Antibody Fv design against a putative pyridoxamine 5'-phosphate oxidase domain protein

The target is a putative pyridoxamine 5'-phosphate oxidase domain-containing protein from Candidatus Uhrbacteria bacterium, possibly one domain of it.

Target: MKPNFIEVTKQTLERGYLMSLGVVDADGPWVADVIYVFDEDLNIYWMSRTTRRHSVAIETFESHVAGTITVSQDPSDTDEGLQLSGVAERVENPSKELLVQWMKKKKKLTLLAPLVRLVLDDHVWYKLTPDRIELISRKNFRDRQRVV

Starting Fv, numbered sequentially along each chain: VH: DVQLQESGPSLVKPSQTLSLTCSVTGDSDEDDAYSWIRKFPGNRLEYMGFVNGSGKGHYNPSLKSRISITRDTSKNQYYLDLNSVTTEDTATYYCANVFTMYWGQGTLVTVSA VL: DIVLTQSPATLSVTPGNSVSLSCRASQSVSKYLHWYQQKSHESPRLLIKYATELESGIPSRFSGSGSGTDFTLSINSVETEDFGMYFCQQSLQVPFTFGGGTKLEIK

Here is the predicted structure of the unmutated complex.
């Protein structure tokens, strides 16, 4: 069977750790690393302080953003990652499942959802709804693949 | 690895303010929360409170307005101030990371005239 | 506040034997119950998190069980290095609270 582009993209998302988020504000382009999680529809989520430059940029200047997720980090790895763009927006508590995934990535499994608001009280959720995802997966495909 | 070290006076007089510092070294996330916990003579542990990444303190109601937990992000240090101490505040004081549940070595503070 | 009651207060054991330590909560803490060991002149060390998860680097002779209000820490074949205090802690509700501890001592 040929690999499914969506399935390989989900596998790539599962293996990634950070997204390098590209935003634009009045002072020009800016890049910030965010710990992301994702849902079955390939939407990307993260938590950030509302006062971070990338958060302010998204909310007050330009909500269309770009991102990269690089999985191949060692010179011996085959190229693997994602390039994407979409609309980022603040969202209300997307799900307990996404919170648990995010806490696992930050190695903060000691907190429960009710207590996270006391500890991360200046953090809010952001959601990137992709309008373009390009998959780079050299072990599966010779060329990059447009998935979205 | 993250390492935590408490420092401050070992002897404090009644009615004074007890001030301790927790110094954090290693790969620490500035979004981390740090707590102070004390162990009384007789092995009773009390969770005193924590300060979150934004600098907001959350305290055990038993300590009311006597306690302040603060942070200096640039130094990666966390501070305990406990006002109006009495001999009943004699304890070993620990700082700990709220998320990982790793504790420092602890420092014994004796409150005595 | 959620009260955690540990029993027994003291457990005398010959090395090589197995023991179980109890922690009971005044109300359900679900799985948000953790076990610490504290040896003389040392800081507490996390052994078990979320009732049953063994912390990295802790010997497999330690195990945890239970949920809700009744929790058990088990030590199979106690070694001389295991003597000391054992505390349970809940992290469901602020303020976090600790049990009164169980002293494990050589018989």
């Amino acid at each position: 069977m040929k690999p499914n582009f969506i399935e390989v993209t989900k596998q790539t998302l599962e293996r990634g750790y950070l997204m390098s988020l590209g935003v634009v504000d009045a002072d020009g382009p800016w890049v910030a690393d965010v710990i992301y999680v994702f849902d079955e529809d390939l939407n990307i989520y993260w938590m950030s302080r509302t006062t971070r430059r990338h958060s302010v940029a998204i909310e007050t200047f330009e909500s269309h953003v770009a991102g990269t997720i690089t999985v191949s980090q060692d010179p011996s790895d085959t190229d693997e990652g994602l390039q994407l763009s979409g609309v980022a927006e603040r969202v209300e508590n997307p799900s307990k499942e996404l919170l648990v995934q995010w806490m696992k990535k930050k190695k903060k499994l000691t907190l429960l959802a009710p207590l996270v608001r006391l500890v991360l009280d200046d953090h809010v959720w952001y959601k990137l709804t992709p309008d373009r995802i390009e998959l780079i997966s050299r072990k599966n495909f010779r060329d990059r693949q447009r998935v979205v | 690895d993250v390492q935590l070290q408490e420092s401050g006076p070992s002897l404090v007089k009644p009615s004074q303010t007890l001030s301790l510092t927790c110094s954090v070294t290693g790969d620490s996330d500035e979004d981390d929360a740090y707590s102070w916990i004390r162990k009384f003579p007789g092995n009773r542990l009390e969770y005193m409170g924590f300060v979150n990444g934004s600098g907001k303190g959350h305290y055990n109601p038993s300590l009311k307005s006597r306690i302040s937990i603060t942070r200096d992000t640039s130094k990666n240090q966390y501070y305990l101030d406990l006002n109006s101490v009495t001999t009943e505040d004699t304890a070993t004081y620990y700082c700990a990371n709220v998320f990982t549940m790793y504790w420092g070595q602890g420092t014994l503070v004796t409150v005595s005239a | 506040d959620i009260v955690l009651t540990q029993s027994p207060a003291t457990l005398s054991v010959t090395p090589g034997n197995s023991v179980s330590l109890s922690c009971r909560a005044s109300q359900s803490v679900s799985k948000y119950l953790h076990w610490y060991q504290q040896k003389s002149h040392e800081s507490p060390r996390l052994l078990i998190k979320y009732a049953t998860e063994l912390e990295s680097g802790i010997p497999s002779r330690f195990s945890g069980s239970g949920s809700g209000t009744d929790f058990t820490l088990s030590i199979n074949s106690v070694e001389t290095e295991d003597f000391g205090m054992y505390f349970c802690q809940q992290s469901l509700q602020v303020p976090f609270t600790f049990g009164g501890g169980t002293k494990l001592e050589i018989k």

All structures were predicted, and each effect comes from comparing modelled interfaces rather than from measurement.

Trial 1. VH G53S, in CDR-H2, had a large positive predicted effect. The glycine had offered only a backbone hydrogen bond to the target's Arg49. Serine kept it, hydrogen-bonded to Asp122 and the main chain of Val119 and Asp121, and rested against Leu120. VH Ser54, Val98 and Phe99 gained contacts too. A small hydroxyl side chain probably suits this loop because it can reach backbone groups without crowding them. This became the working design.

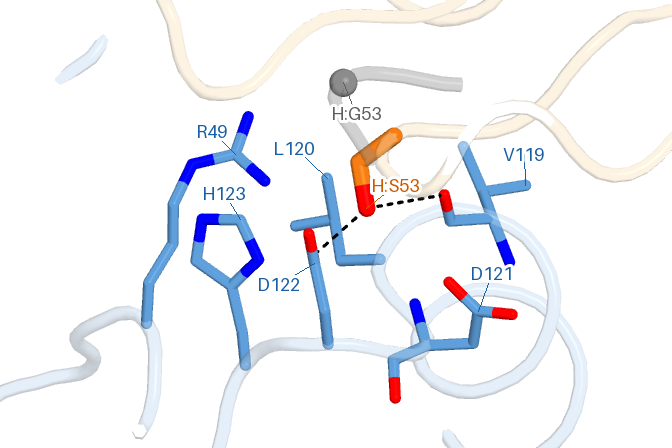
VH G53S beside target Arg49 and Val119 to His123, with the old side chain gray, the new one orange and the target blue. Throughout, dashed lines are the polar contacts of just the one model drawn; the discussion ignores those that don't recur across predictions.

Trial 2. VH V98D + VL K49Y scored below the working design. VH Val98 in CDR-H3 had lain against the target's Val119, and framework VL Lys49 against its Leu109. Neither new residue held a steady contact, and the pose shifted. Burying a carboxylate beside valine would be costly, though either replacement could have been responsible.

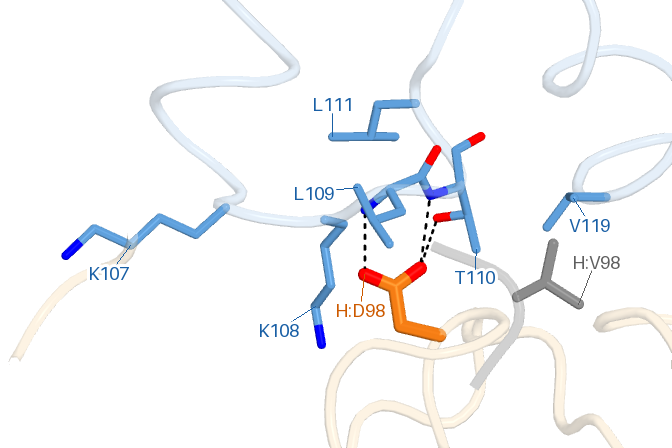
VH V98D with target Lys107 to Leu111 and Val119.

Trial 3. For VH K56N + VH H58Y, both in CDR-H2, the predicted effect was strongly negative. Asparagine hydrogen-bonded to the target's Asp121, which the lysine had only grazed, but tyrosine lost the histidine's contact with Leu118. VH Ser53 and Ser54 also gave up bonds to Asp121, suggesting a disturbed fit along the loop.

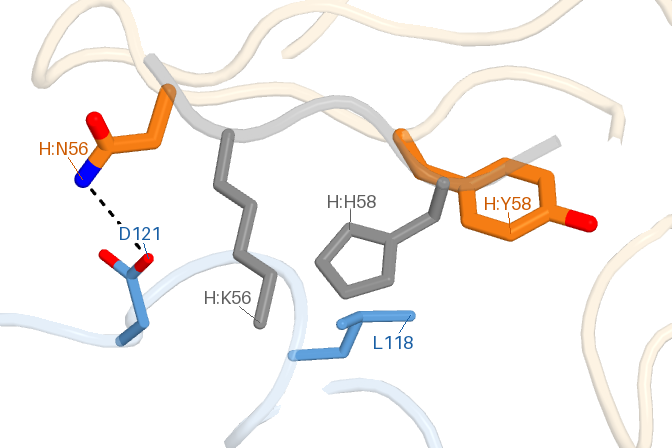
VH K56N + VH H58Y with target Leu118 and Asp121.

Trial 4. VH K56N alone also scored below the working design. The new bond to the target's Asp121 appeared again, while VH Ser54 lost its backbone bond to that residue and VH Glu30 its salt bridge to Arg49. Lysine's charge may help near this acidic loop even without close contact. The milder loss here suggests that H58Y had added its own cost.

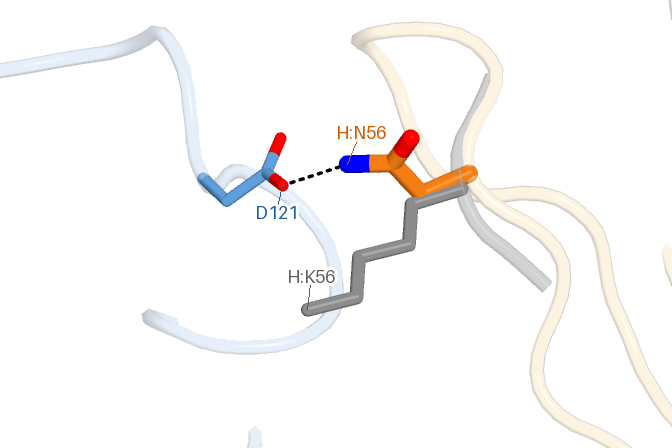
VH K56N with target Asp121.

Trial 5. The predicted effect of VH S53R was negative. Arginine formed a salt bridge with the target's Asp122, but lost serine's bonds to Arg49 and the Asp121 backbone and brought positive charge close to Arg49. The ion pair apparently could not pay for those changes.

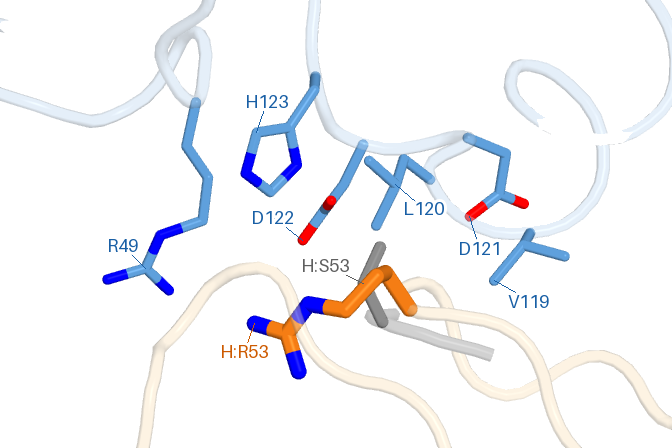
VH S53R with target Arg49 and Val119 to His123.

Trial 6. VH S53I scored far below the working design. Isoleucine touched the target's Leu120 and His123, but of serine's hydrogen bonds only the main-chain link to Val119 survived. VH Glu30 and Asp31 lost salt bridges as well. A branched, nonpolar side chain seems to fit poorly here and to unsettle neighbouring CDR-H1.

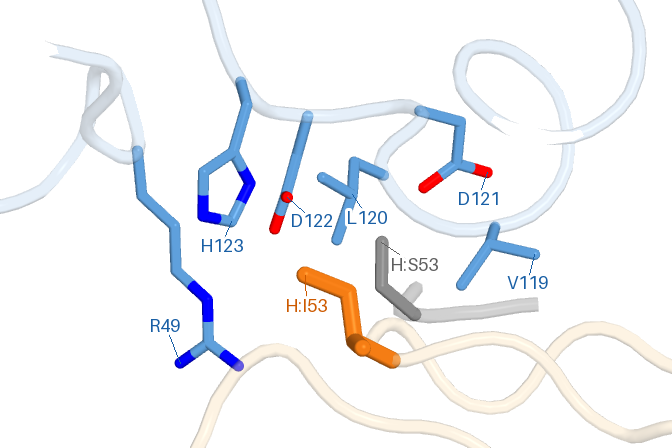
VH S53I with target Arg49 and Val119 to His123.

Trial 7. VH S53F + VH F99D had a large negative predicted effect. Phenylalanine at 53 made the same reduced contacts as isoleucine. In CDR-H3, Phe99 had nestled among the target's Met103, Lys108, Leu111, Val119 and Leu120, with a backbone bond to Leu109, whereas aspartate merely touched Leu109. Both the polar network and the hydrophobic core suffered, and their shares cannot be separated.

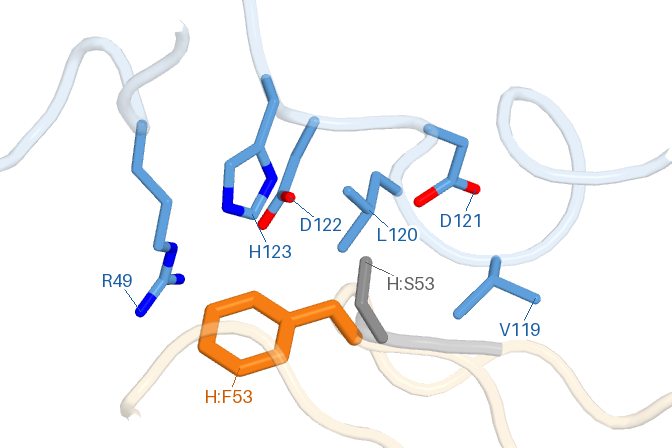
VH S53F with target Arg49 and Val119 to His123.

Trial 8. VH T100I + VL K49G came in below the working design. VH Thr100 in CDR-H3 had touched the target's Lys108, and VL Lys49 its Leu109; both contacts vanished. VH Asp31 gained a salt bridge to Lys108 but left His123. The loss may reflect weaker packing at this edge, though neither replacement was tested alone.

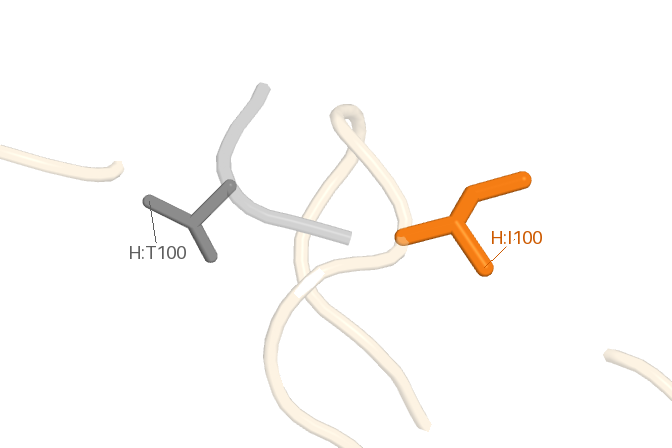
VH T100I, with the old binder laid onto the new pose and no target residue close enough to draw.

Trial 9. With VH D29V + VH S54K, the predicted effect was strongly negative. Asp29 in CDR-H1 had paired with the target's Lys106 and Lys108, and Ser54 in CDR-H2 had hydrogen-bonded to Asp121 and touched Asp122. The variant could not be placed reliably on the target, so its new contacts are unknown. Removing both polar anchors is a plausible cause.

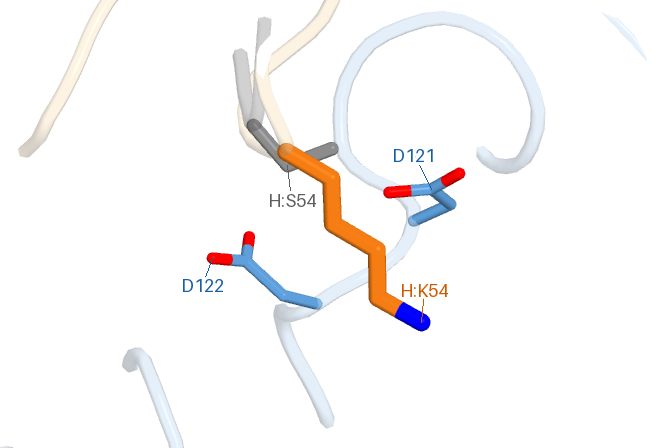
VH S54K with target Asp121 and Asp122.

Trial 10. VH D31R + VL F96Y scored below the working design. In CDR-H1, Asp31 had formed a salt bridge with the target's Lys106 and a hydrogen bond with His123. Arginine reached Trp102, Leu120 and the Met47 backbone, but put like charge beside Lys106. In CDR-L3, tyrosine kept phenylalanine's contact with Leu115 and lost Leu111. Repulsion and poorer packing may both have contributed.

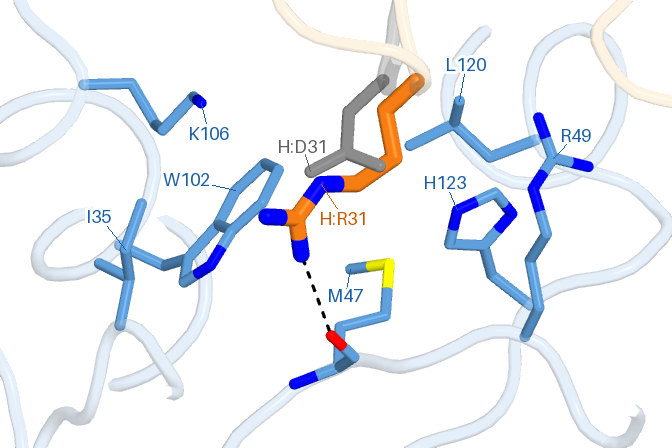
VH D31R with target Ile35, Met47, Arg49, Trp102, Lys106, Leu120 and His123.

Trial 11. The predicted effect of VL S91I + VL L92Y, both in CDR-L3, was positive. Serine had only brushed the target's Leu111 and Leu115, whereas isoleucine settled against Leu111. Tyrosine took over leucine's contact with Leu112. Fuller coverage of these leucines probably outweighed contacts lost by VL Lys49 and Val94, although the credit belongs to the pair. Both were carried into the working design.

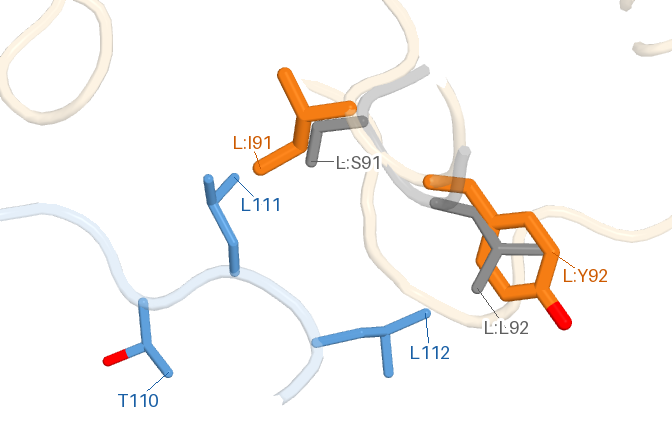
VL S91I + VL L92Y with target Thr110, Leu111 and Leu112.

Trial 12. VH A33P, in CDR-H1, scored level with the new working design. Proline met the target's Val119 more fully than alanine had. However, VH Asp31 exchanged Lys106 for Arg49 as its salt-bridge partner, and VH Glu30 lost its backbone bond to Arg49. Gains and losses seemingly cancelled, and alanine stayed.

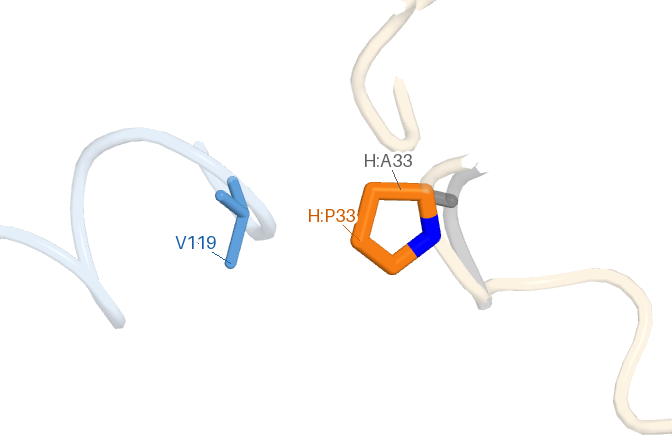
VH A33P with target Val119.

Trial 13. VH D31N + VH F99I fell far below the working design. Asparagine hydrogen-bonded to the target's Arg49 and His123 but gave up the Lys106 salt bridge. Isoleucine retained only Lys108 and Val119 among phenylalanine's partners. Hydrophobicity alone may be insufficient at VH 99, though the lost charge at VH 31 could also explain the drop.

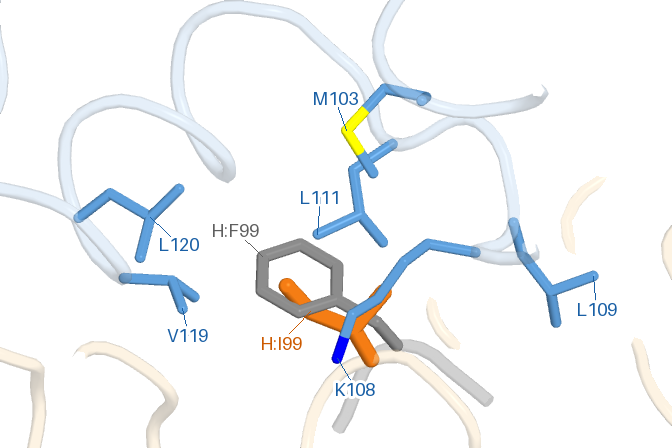
VH F99I with target Met103, Lys108, Leu109, Leu111, Val119 and Leu120.

Trial 14. VL V94L, in CDR-L3, had a neutral predicted effect. Valine had sat just at the edge of the target's Leu115 and Leu118. Leucine reached Leu115, and VL Phe96 gained Leu111. The contacts do not explain why this brought no benefit, and valine was retained.

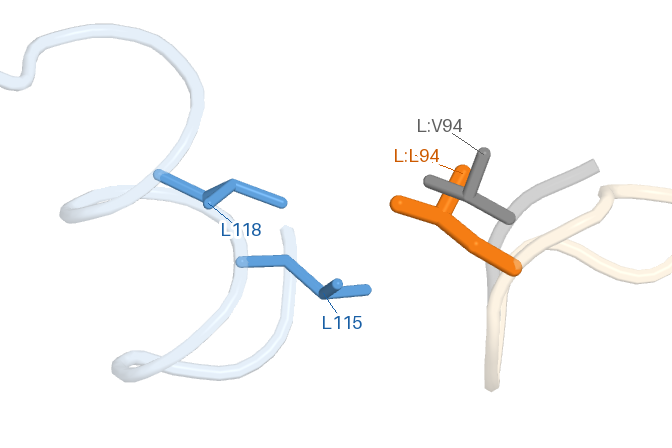
VL V94L with target Leu115 and Leu118.

Trial 15. VH A33P + VL K31N scored about even with the working design. Proline again met the target's Val119, with the same CDR-H1 rearrangement as before. Neither lysine nor asparagine at VL 31, in CDR-L1, engaged the target steadily, consistent with that replacement adding nothing. Neither was kept.

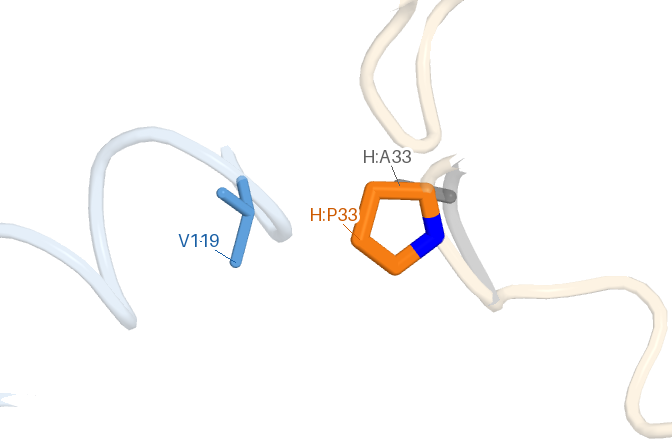
VH A33P with target Val119.

Trial 16. For VH S28I, the predicted effect was negligible. This CDR-H1 position made no lasting target contact as serine or isoleucine, so the added hydrophobic surface presumably had nothing to bury against. Serine stayed.

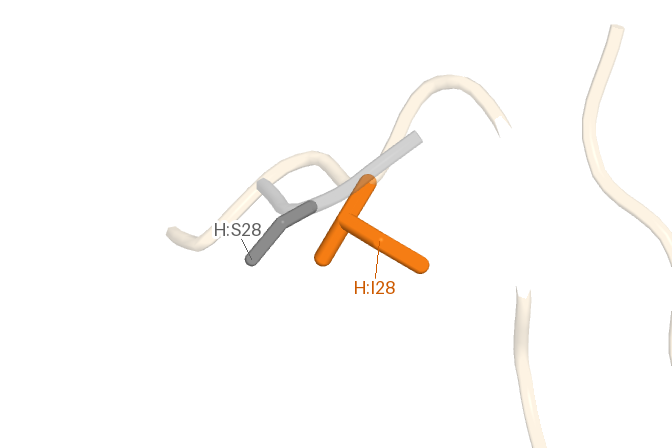
VH S28I, with no target residue close enough to draw.

The best design overall was that of trial 11, carrying VH G53S + VL S91I + VL L92Y. It scored far above the start, with a moderately confident predicted interface.

Final Fv: VH: DVQLQESGPSLVKPSQTLSLTCSVTGDSDEDDAYSWIRKFPGNRLEYMGFVNSSGKGHYNPSLKSRISITRDTSKNQYYLDLNSVTTEDTATYYCANVFTMYWGQGTLVTVSA VL: DIVLTQSPATLSVTPGNSVSLSCRASQSVSKYLHWYQQKSHESPRLLIKYATELESGIPSRFSGSGSGTDFTLSINSVETEDFGMYFCQQIYQVPFTFGGGTKLEIK

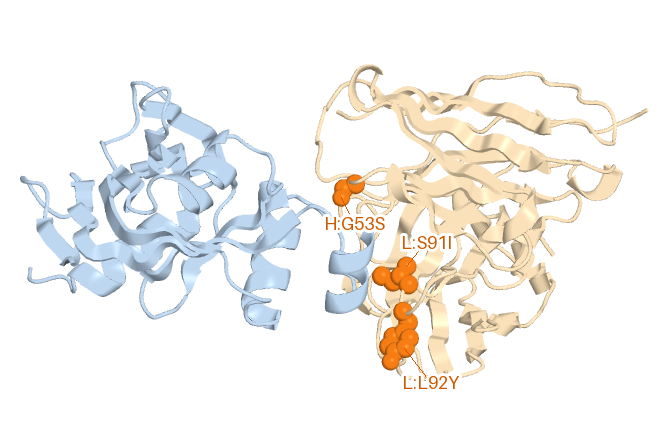
The final complex, with the target pale blue, the binder pale orange and side chains that differ from the start as orange spheres.

The predictions favor a hydrophobic centre with polar anchors on its flanks. The large aromatic VH Phe99 fills the space among the target's Met103, Leu111, Val119 and Leu120, while VH Phe50, His58 and Val98 cover Leu118 and Val119. VL Ile91, Tyr92 and Phe96 supply nonpolar surface for Leu111, Leu112 and Leu115. Acidic side chains at VH 29 to 32 complement the target's Arg52, Lys106 and Lys108. Its Val119 to Asp122 stretch favors small hydrogen-bonding residues at VH 52 to 54, most clearly serine at 53, with lysine preferred to asparagine at VH 56.

The predictions argue against bulk at VH 53 and, less firmly because those replacements came in pairs, against removing CDR-H1's negative charges or putting aspartate or a smaller side chain in place of VH Phe99. An extra contact was seldom predicted to help when it displaced established ones.